Fitting a nanobody to the C-terminal domain of centromere protein J

The surface this nanobody covers is a stretch of beta strands and adjoining loops, where long, charged side chains lie among aromatic and small polar ones. It belongs to a centromere protein J C-terminal domain-containing protein from Deuterostomia. Every structure and effect on binding described here comes from a prediction model, not from an experiment.

Target sequence: NTYSNLFSTEKHFPDGRKEITFPDQTIKNLFPDGQEESIFPDGTIVRVQRDGNKIIEFNNGQRELHTAQFKRREYPDGTVKTVYTNGHQETKYTSGRIRVKDKDGNVLMDTKL

Starting nanobody: QVQLQESGGGLVQAGGSLRLSCAASGRTFYLYAMGWFRQAPGKEREFVATVDWFDGEIVYADFVKGRFTLSRDNAKNMVYLQMNSLKPEDTAVYYCGASDGAGSENFGTKVKYWGQGTQVTVSS

Backbone model:
């Protein structure tokens, strides 16, 4: 079924999925297992998992994972950065070099000799 | 699309200070690393400082030597460059740039959006 209110439409599918199309053309999917997905007009996709973890896929190849313990961004060049709840910041380069800084910017570890 | 507008340049005596601002507008939802570059007459554009929006990491060019400080205001989509102890060799057009790569001294080769530049002139 399709339901419409003031500038949004809602579709209900046999498997229990609901699809909401917003006026700005954002599409939100609500899945029966409790997962949610939002697809933005620029191609950005945000997925919220049942446990609350969030995965964000940007149209430029960047990808983020947000958990209760950390946030992580994967850059298009292969660099991976992670920020932990204690403020530690980790950068993993494509070379395999790993650098860790504390919340104040002090280098705690750097595998570059 | 992201648009960048610099401001705050001007004429200042050696030893003085200026604060440059860069306003980002447009689709800032997935804002990249942003930074400052400068270009003196007859020279190539050179990296000054960059900040990564994700973790806030700041990298400065060696010539800065603590004289410049990069900062940001996420609520206003602003990046600032506080320039202290200015020298005549700091005279240049200063450009704001935004990129989809991690911040580094090679940031300039990855810049997708440039501002129009703001002139800084330091007299002796």
């Amino acid at each position: 079924n399709t339901y419409s209110n003031l500038f949004s439409t809602e579709k209900h599918f046999p498997d229990g999925r609901k699809e909401i199309t917003f006026p700005d053309q954002t599409i939100k999917n609500l899945f029966p297992d409790g997962q949610e997905e939002s697809i933005f007009p620029d191609g950005t996709i945000v997925r919220v998992q049942r446990d609350g973890n969030k995965i964000i896929e940007f149209n430029n190849g960047q990808r983020e994972l947000h958990t209760a313990q950390f946030k992580r961004r994967e850059y298009p060049d292969g660099t991976v950065k992670t920020v932990y709840t204690n403020g530690h910041q980790e950068t993993k380069y494509t070379s395999g070099r790993i650098r860790v800084k504390d919340k104040d910017g002090n280098v705690l570890m750097d595998t570059k000799l | 699309q992201v648009q960048l507008q610099e401001s705050g340049g001007g004429l200042v005596q050696a030893g003085g200070s200026l604060r440059l601002s860069c306003a980002a507008s447009g689709r800032t939802f997935y804002l990249y690393a942003m930074g400052w570059f400068r270009q003196a007459p007859g020279k190539e554009r050179e990296f000054v400082a960059t900040v990564d929006w994700f973790d806030g990491e700041i990298v400065y060019a060696d010539f800065v030597k603590g004289r410049f400080t990069l900062s940001r205001d996420n609520a206003k989509n602003m990046v600032y460059l506080q320039m202290n102890s200015l020298k005549p060799e700091d005279t240049a057009v200063y450009y704001c740039g935004a990129s989809d790569g991690a911040g580094s001294e090679n940031f300039g080769t990855k810049v997708k959006y440039w501002g129009q530049g703001t002139q800084v002139t330091v007299s002796s």

Residues are numbered sequentially along each chain, not by an antibody scheme. Each candidate is built from, and compared with, the best design so far, called the incumbent.

Q: Binder Asp52, in CDR2, hydrogen-bonds to target Tyr75 and forms a salt bridge with Lys81. Nearby binder Phe54 rests against target Glu64, Lys71, Arg72, Arg73, Lys81, Thr82 and Val83. What is the predicted effect of D52T with F54I on binding?

A: Strongly negative. The model finds no reliable placement for this candidate. Both polar bonds and packing may suffer, but the pair cannot show which matters more.

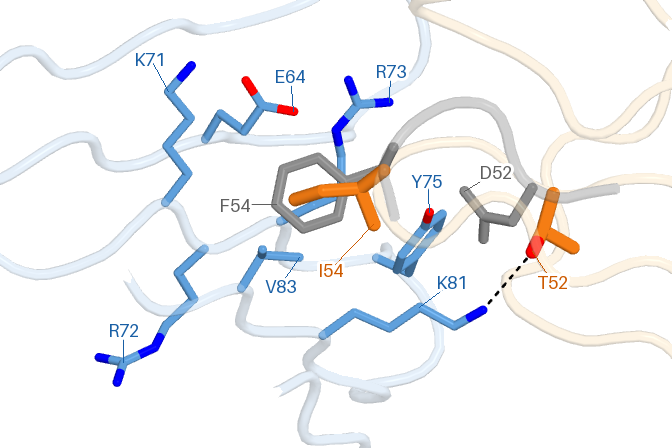
D52T and F54I, with old side chains gray, new ones orange, and target residues including Arg73, Tyr75 and Lys81 blue. Only one of the repeated predictions is pictured each time, with dashes for its possible hydrogen bonds; the text goes by what most predictions agree on, which may be fewer bonds.

Q: Is it true that F54Q, which puts an amide where that ring meets the target's strands, would leave binding unaffected?

A: No, binding is predicted to drop. Gln54 keeps contact with target Arg73 and hydrogen-bonds to Tyr75. The binder shifts: its Tyr30 leaves target Phe58, while its Leu31 meets target Phe58, Asn60 and Gln62. These gains apparently cannot replace the ring's broad packing.

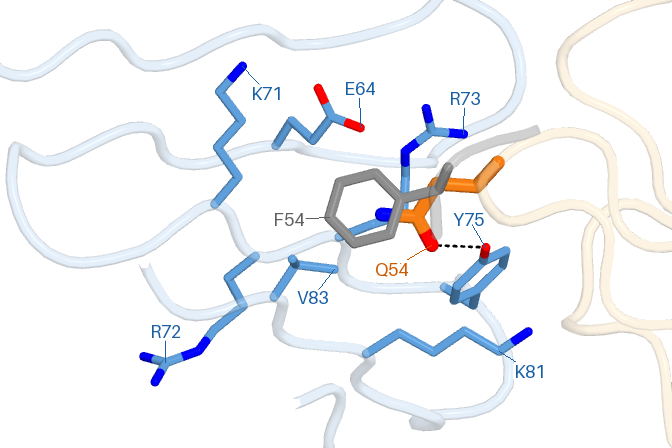
F54Q beside target Arg73, Tyr75 and Lys81.

Q: Could F54I alone, replacing the ring against target Arg73 and Val83 with a branched hydrocarbon, weaken the interaction?

A: Yes, it is expected to weaken it greatly. No dependable complex emerges even with binder Asp52 intact, so being hydrophobic seems insufficient here.

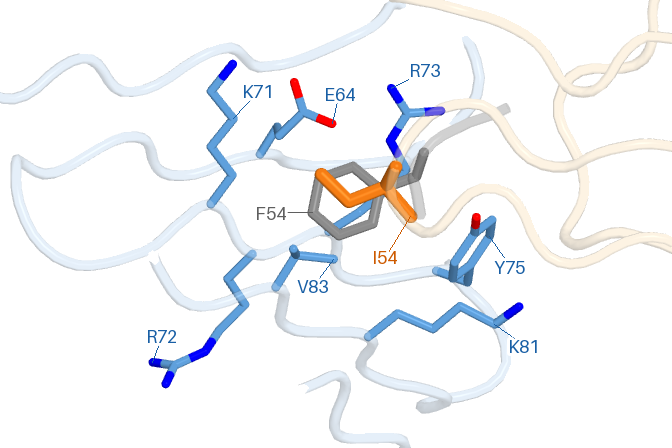
F54I among target Arg73, Lys81 and Val83.

Q: Binder Tyr30, in CDR1, leans on target Phe58, and binder Phe54 lies across the strands. Does Y30K with F54D reduce the binder's hold?

A: Yes, the modelled hold is much reduced. The binder's position becomes uncertain, plausibly because two aromatic contacts give way to charges at once.

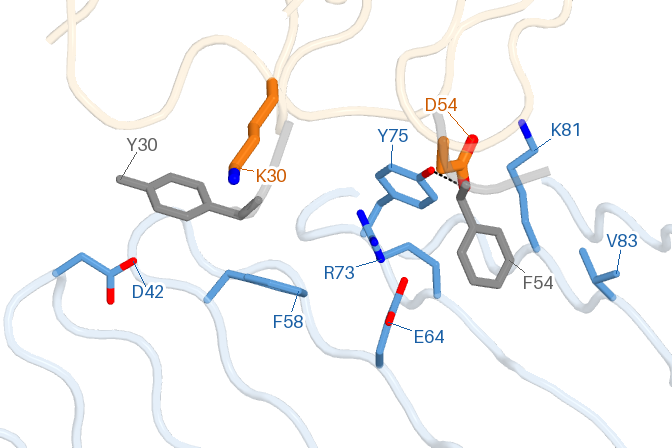
Y30K and F54D with target Phe58, Glu64, Arg73 and Lys81.

Q: F54H offers another ring to the patch around target Arg73 and Val83. Does it give the target a stronger partner than the incumbent?

A: No, a far weaker one is predicted, with no trustworthy pose. Histidine is flat, but probably too small and polar to stand in for phenylalanine.

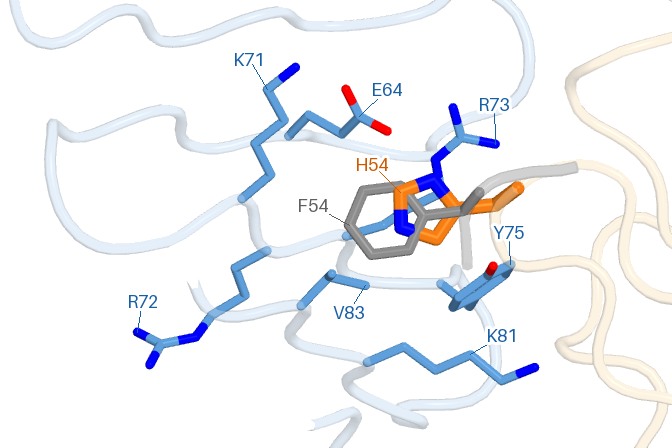
F54H near target Glu64, Arg73 and Val83.

Q: What is the computed effect of F54S, which trades the ring covering that patch for a short hydroxyl side chain?

A: Strongly negative. The model cannot settle on a complex, and serine presumably leaves most of the ring's space empty.

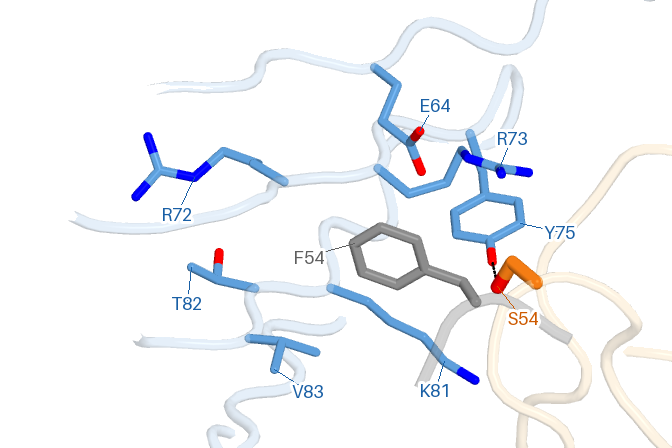
F54S facing target Arg73, Lys81 and Val83.

Q: Binder Tyr30 touches target Phe58, while binder Lys112, in CDR3, has no lasting contact. Is it true that Y30G with K112D would leave binding unaffected?

A: Yes, predicted binding is essentially unaffected, and the incumbent stays. Gly30 only grazes target Arg73. In a shifted pose, binder Leu31 takes over target Phe58, and the backbones of binder Leu31 and Asp100 hydrogen-bond to target Gln62, which may offset the lost ring.

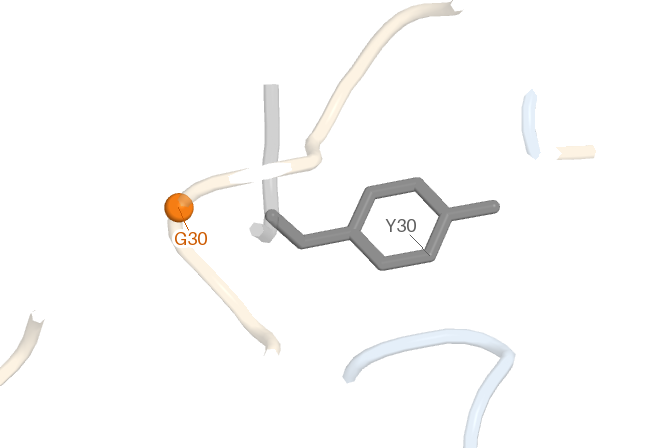
Y30G, with the old binder laid onto the new pose and no target residue close enough to draw.

Q: Binder Asp55, in CDR2, lies against target Lys81 and pairs with its charge. Could D55E weaken the interaction?

A: Yes, the model expects it to, and cannot place the candidate with confidence. The charge is unchanged, so the longer reach may position the carboxylate poorly.

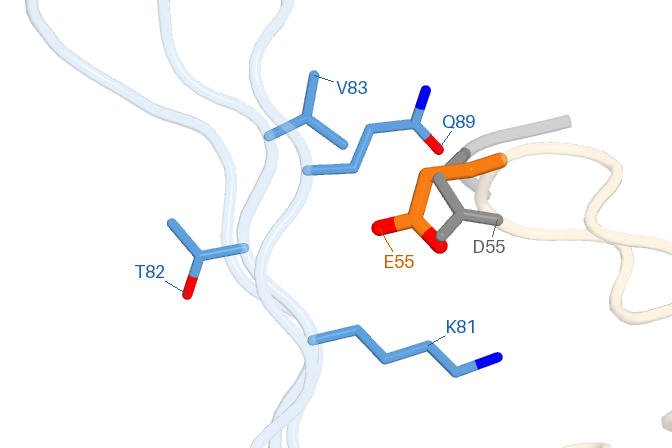
D55E near target Lys81, Val83 and Gln89.

Q: Does D55Q, which removes the charge paired with target Lys81, reduce the binder's hold?

A: No, the computed hold is about the same, and the substitution is not kept. Gln55 lies against target Lys81 and Gln89, with hydrogen bonds to Gln89 and the Glu90 backbone. As the pose shifts, binder Leu31 and Ala102 gain contacts, while binder Asp52 and Glu57 lose their bonds to target Tyr75 and Lys81, respectively. Glutamine is as long as glutamate, so length alone cannot explain D55E.

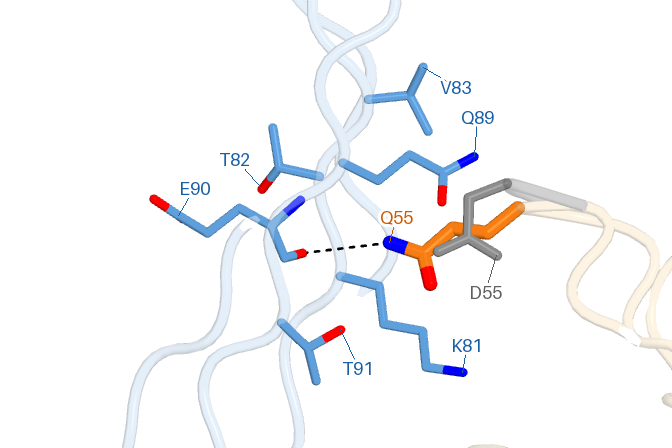
D55Q with target Lys81, Gln89 and Glu90.

Q: Binder Asp100, in CDR3, only brushes target Asn60 and Gln62. Does D100Y give the target a stronger partner?

A: No, an equivalent one is predicted, so the incumbent stands. Tyr100 settles against target Asn60. Binder Leu31 replaces Tyr30 on target Phe58 and bonds to Gln62, in what seems an even exchange.

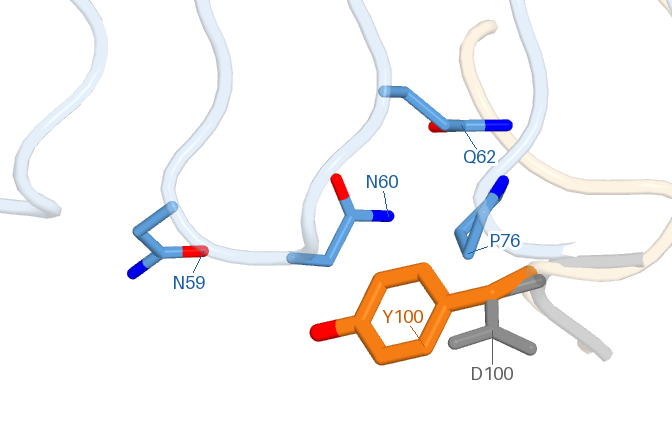
D100Y beside target Asn60, Gln62 and Pro76.

Q: What is the predicted effect of F54D alone, placing a short acid where the ring meets target Glu64, Arg73 and Lys81?

A: Strongly negative, with no convincing pose. The nearby positive charges apparently cannot compensate for lost packing.

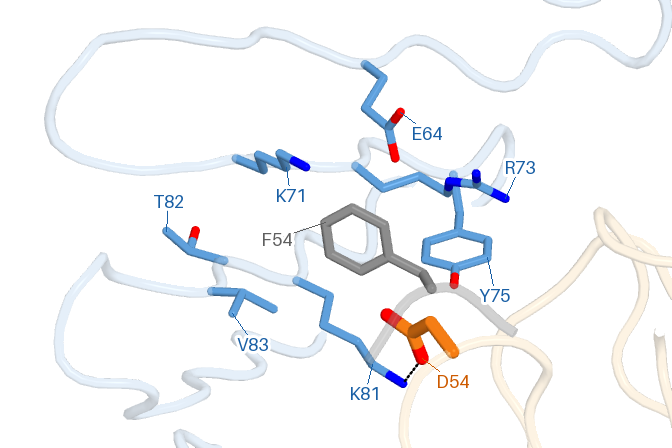
F54D among target Glu64, Lys71, Arg73 and Lys81.

Q: Is it true that D100S, removing the acid that skims target Asn60 and Gln62, would leave binding unaffected?

A: Yes, modelled binding is essentially unaffected, and the incumbent remains. Ser100 just reaches target Asn60, suggesting that this side chain contributes little.

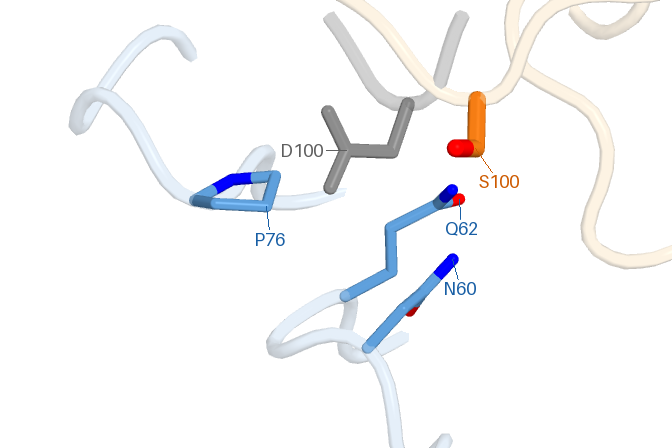
D100S near target Asn60, Gln62 and Pro76.

Q: Binder Phe54 sits against the strands, whereas binder Gly101, in CDR3, makes no consistent contact. Could F54E with G101L weaken the interaction?

A: Yes, it is predicted to weaken it. The pose is too uncertain to read. Losing the ring is the likely cause, although neither substitution is tested alone.

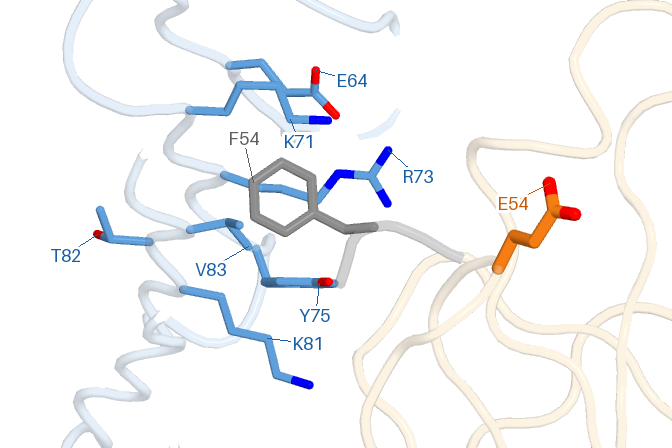
F54E, laid onto the earlier design's pose, with target Glu64, Arg73 and Lys81.

Q: Binder Arg27, in CDR1, forms a salt bridge with target Asp42, and binder Ile58, in CDR2, has no stable contact. Does R27M with I58L reduce the hold?

A: No, the predicted hold becomes firmer, and this candidate becomes the incumbent. Met27 makes no lasting contact, and Leu58 lightly touches target Lys101. The pose shifts, with binder Leu31 replacing Tyr30 on target Phe58. The backbones of binder Leu31 and Asp55 bond to target Gln62 and Gln89, respectively. Similar contacts arise in candidates that do not improve, so they leave the gain unexplained, and neither substitution can be credited alone.

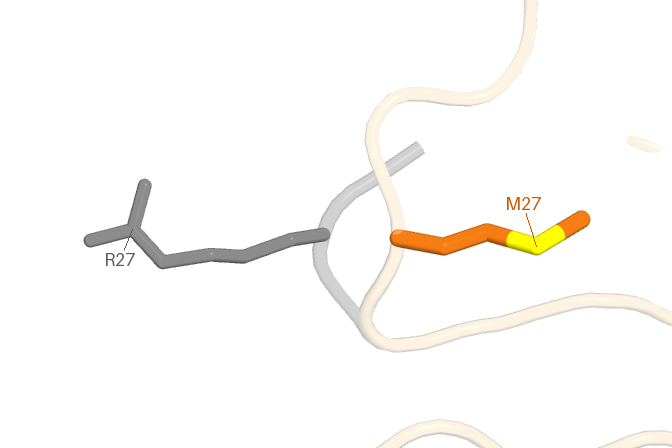
R27M, with the old binder laid onto the new pose and no target residue near enough to show.

Q: Binder Glu57, in CDR2, forms salt bridges with target Lys81, Arg99 and Lys101, and also rests against Lys101. Does E57D give the target a stronger partner?

A: Yes, a stronger partner is predicted, and it becomes the incumbent. Asp57 keeps those salt bridges without the packing, and binder Tyr30 returns to target Phe58. The shorter acid may lose less freedom of motion on joining this basic cluster.

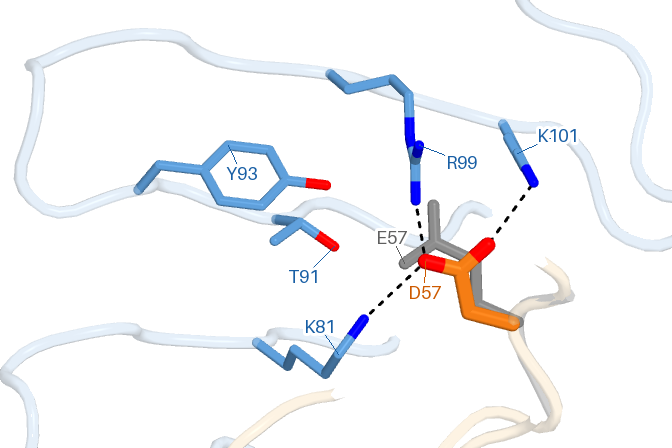
E57D facing target Lys81, Arg99 and Lys101.

Q: Binder Ser104, in CDR3, has no regular partner on the target. What is the predicted effect of S104D?

A: Positive. The substitution is carried forward. Asp104 lies against target Tyr93, and the backbone of binder Ala102 gains a hydrogen bond to target Asp77. Better seating of the loop may outweigh the repulsion between the new acid and nearby target Asp77.

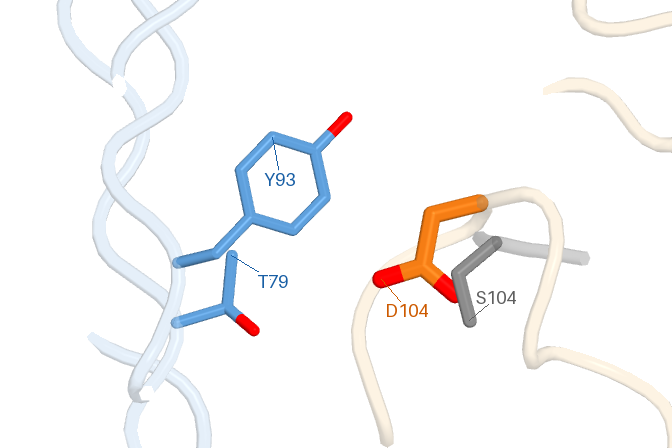
S104D with target Thr79 and Tyr93.

Q: Binder Tyr30 now rests on target Phe58 and hydrogen-bonds through its backbone to target Arg73. Is it true that Y30F would leave binding unaffected?

A: Yes, computed binding is essentially unaffected, so tyrosine stays. Phe30 keeps both contacts, which suggests that the hydroxyl is dispensable.

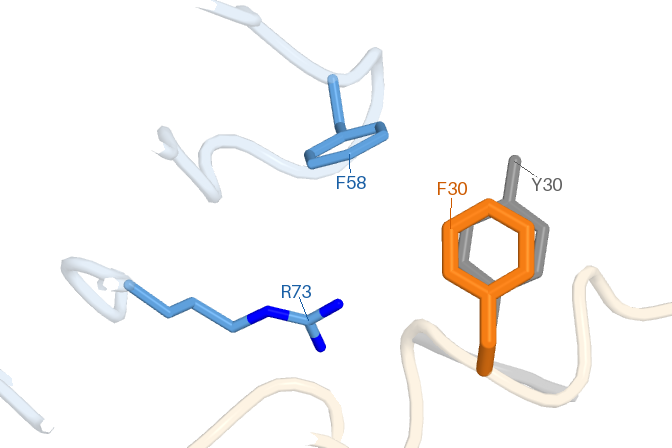
Y30F beside target Phe58 and Arg73.

The best design overall carries R27M, E57D, I58L and S104D. It is predicted to bind far better than the starting nanobody, and its interface is modelled with confidence.

Final nanobody: QVQLQESGGGLVQAGGSLRLSCAASGMTFYLYAMGWFRQAPGKEREFVATVDWFDGDLVYADFVKGRFTLSRDNAKNMVYLQMNSLKPEDTAVYYCGASDGAGDENFGTKVKYWGQGTQVTVSS

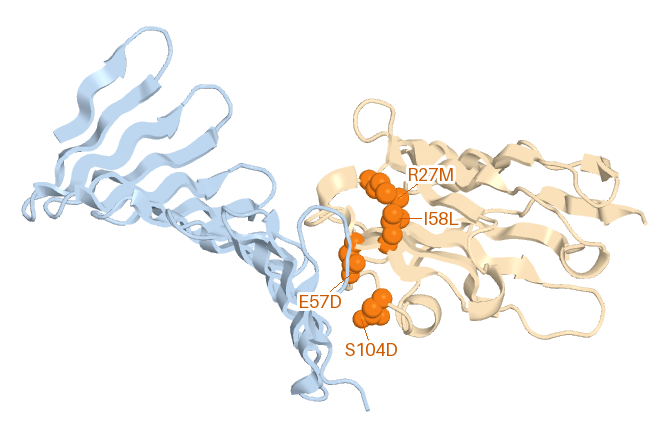
The whole final complex, with the target pale blue, the binder pale orange, and side chains that differ from the start as orange spheres.

The predictions favor a binder anchored by CDR2, with Phe54 lying against the target's strands around Arg73, Lys81 and Val83. Every replacement tried there lowers predicted binding, whether branched, polar, acidic or another ring. Around this anchor they favor short acids: Asp52 at target Tyr75, Asp55 at target Lys81, and Asp57 among target Lys81, Arg99 and Lys101. Binder position 55 tolerates glutamine, but glutamate is best avoided at both 55 and 57.

In CDR1, the favored design covers target Phe58 with Tyr30 and Leu31, although position 30 is permissive and the salt bridge from binder Arg27 appears expendable. In CDR3, the predictions favor Asp104 against target Tyr93, accompanied by binder Ala102 on target Tyr75 and Thr79, and by salt bridges from binder Glu105 to target Arg97 and binder Lys110 to target Asp77. Neither a larger nor a smaller side chain at binder position 100 brings a predicted gain.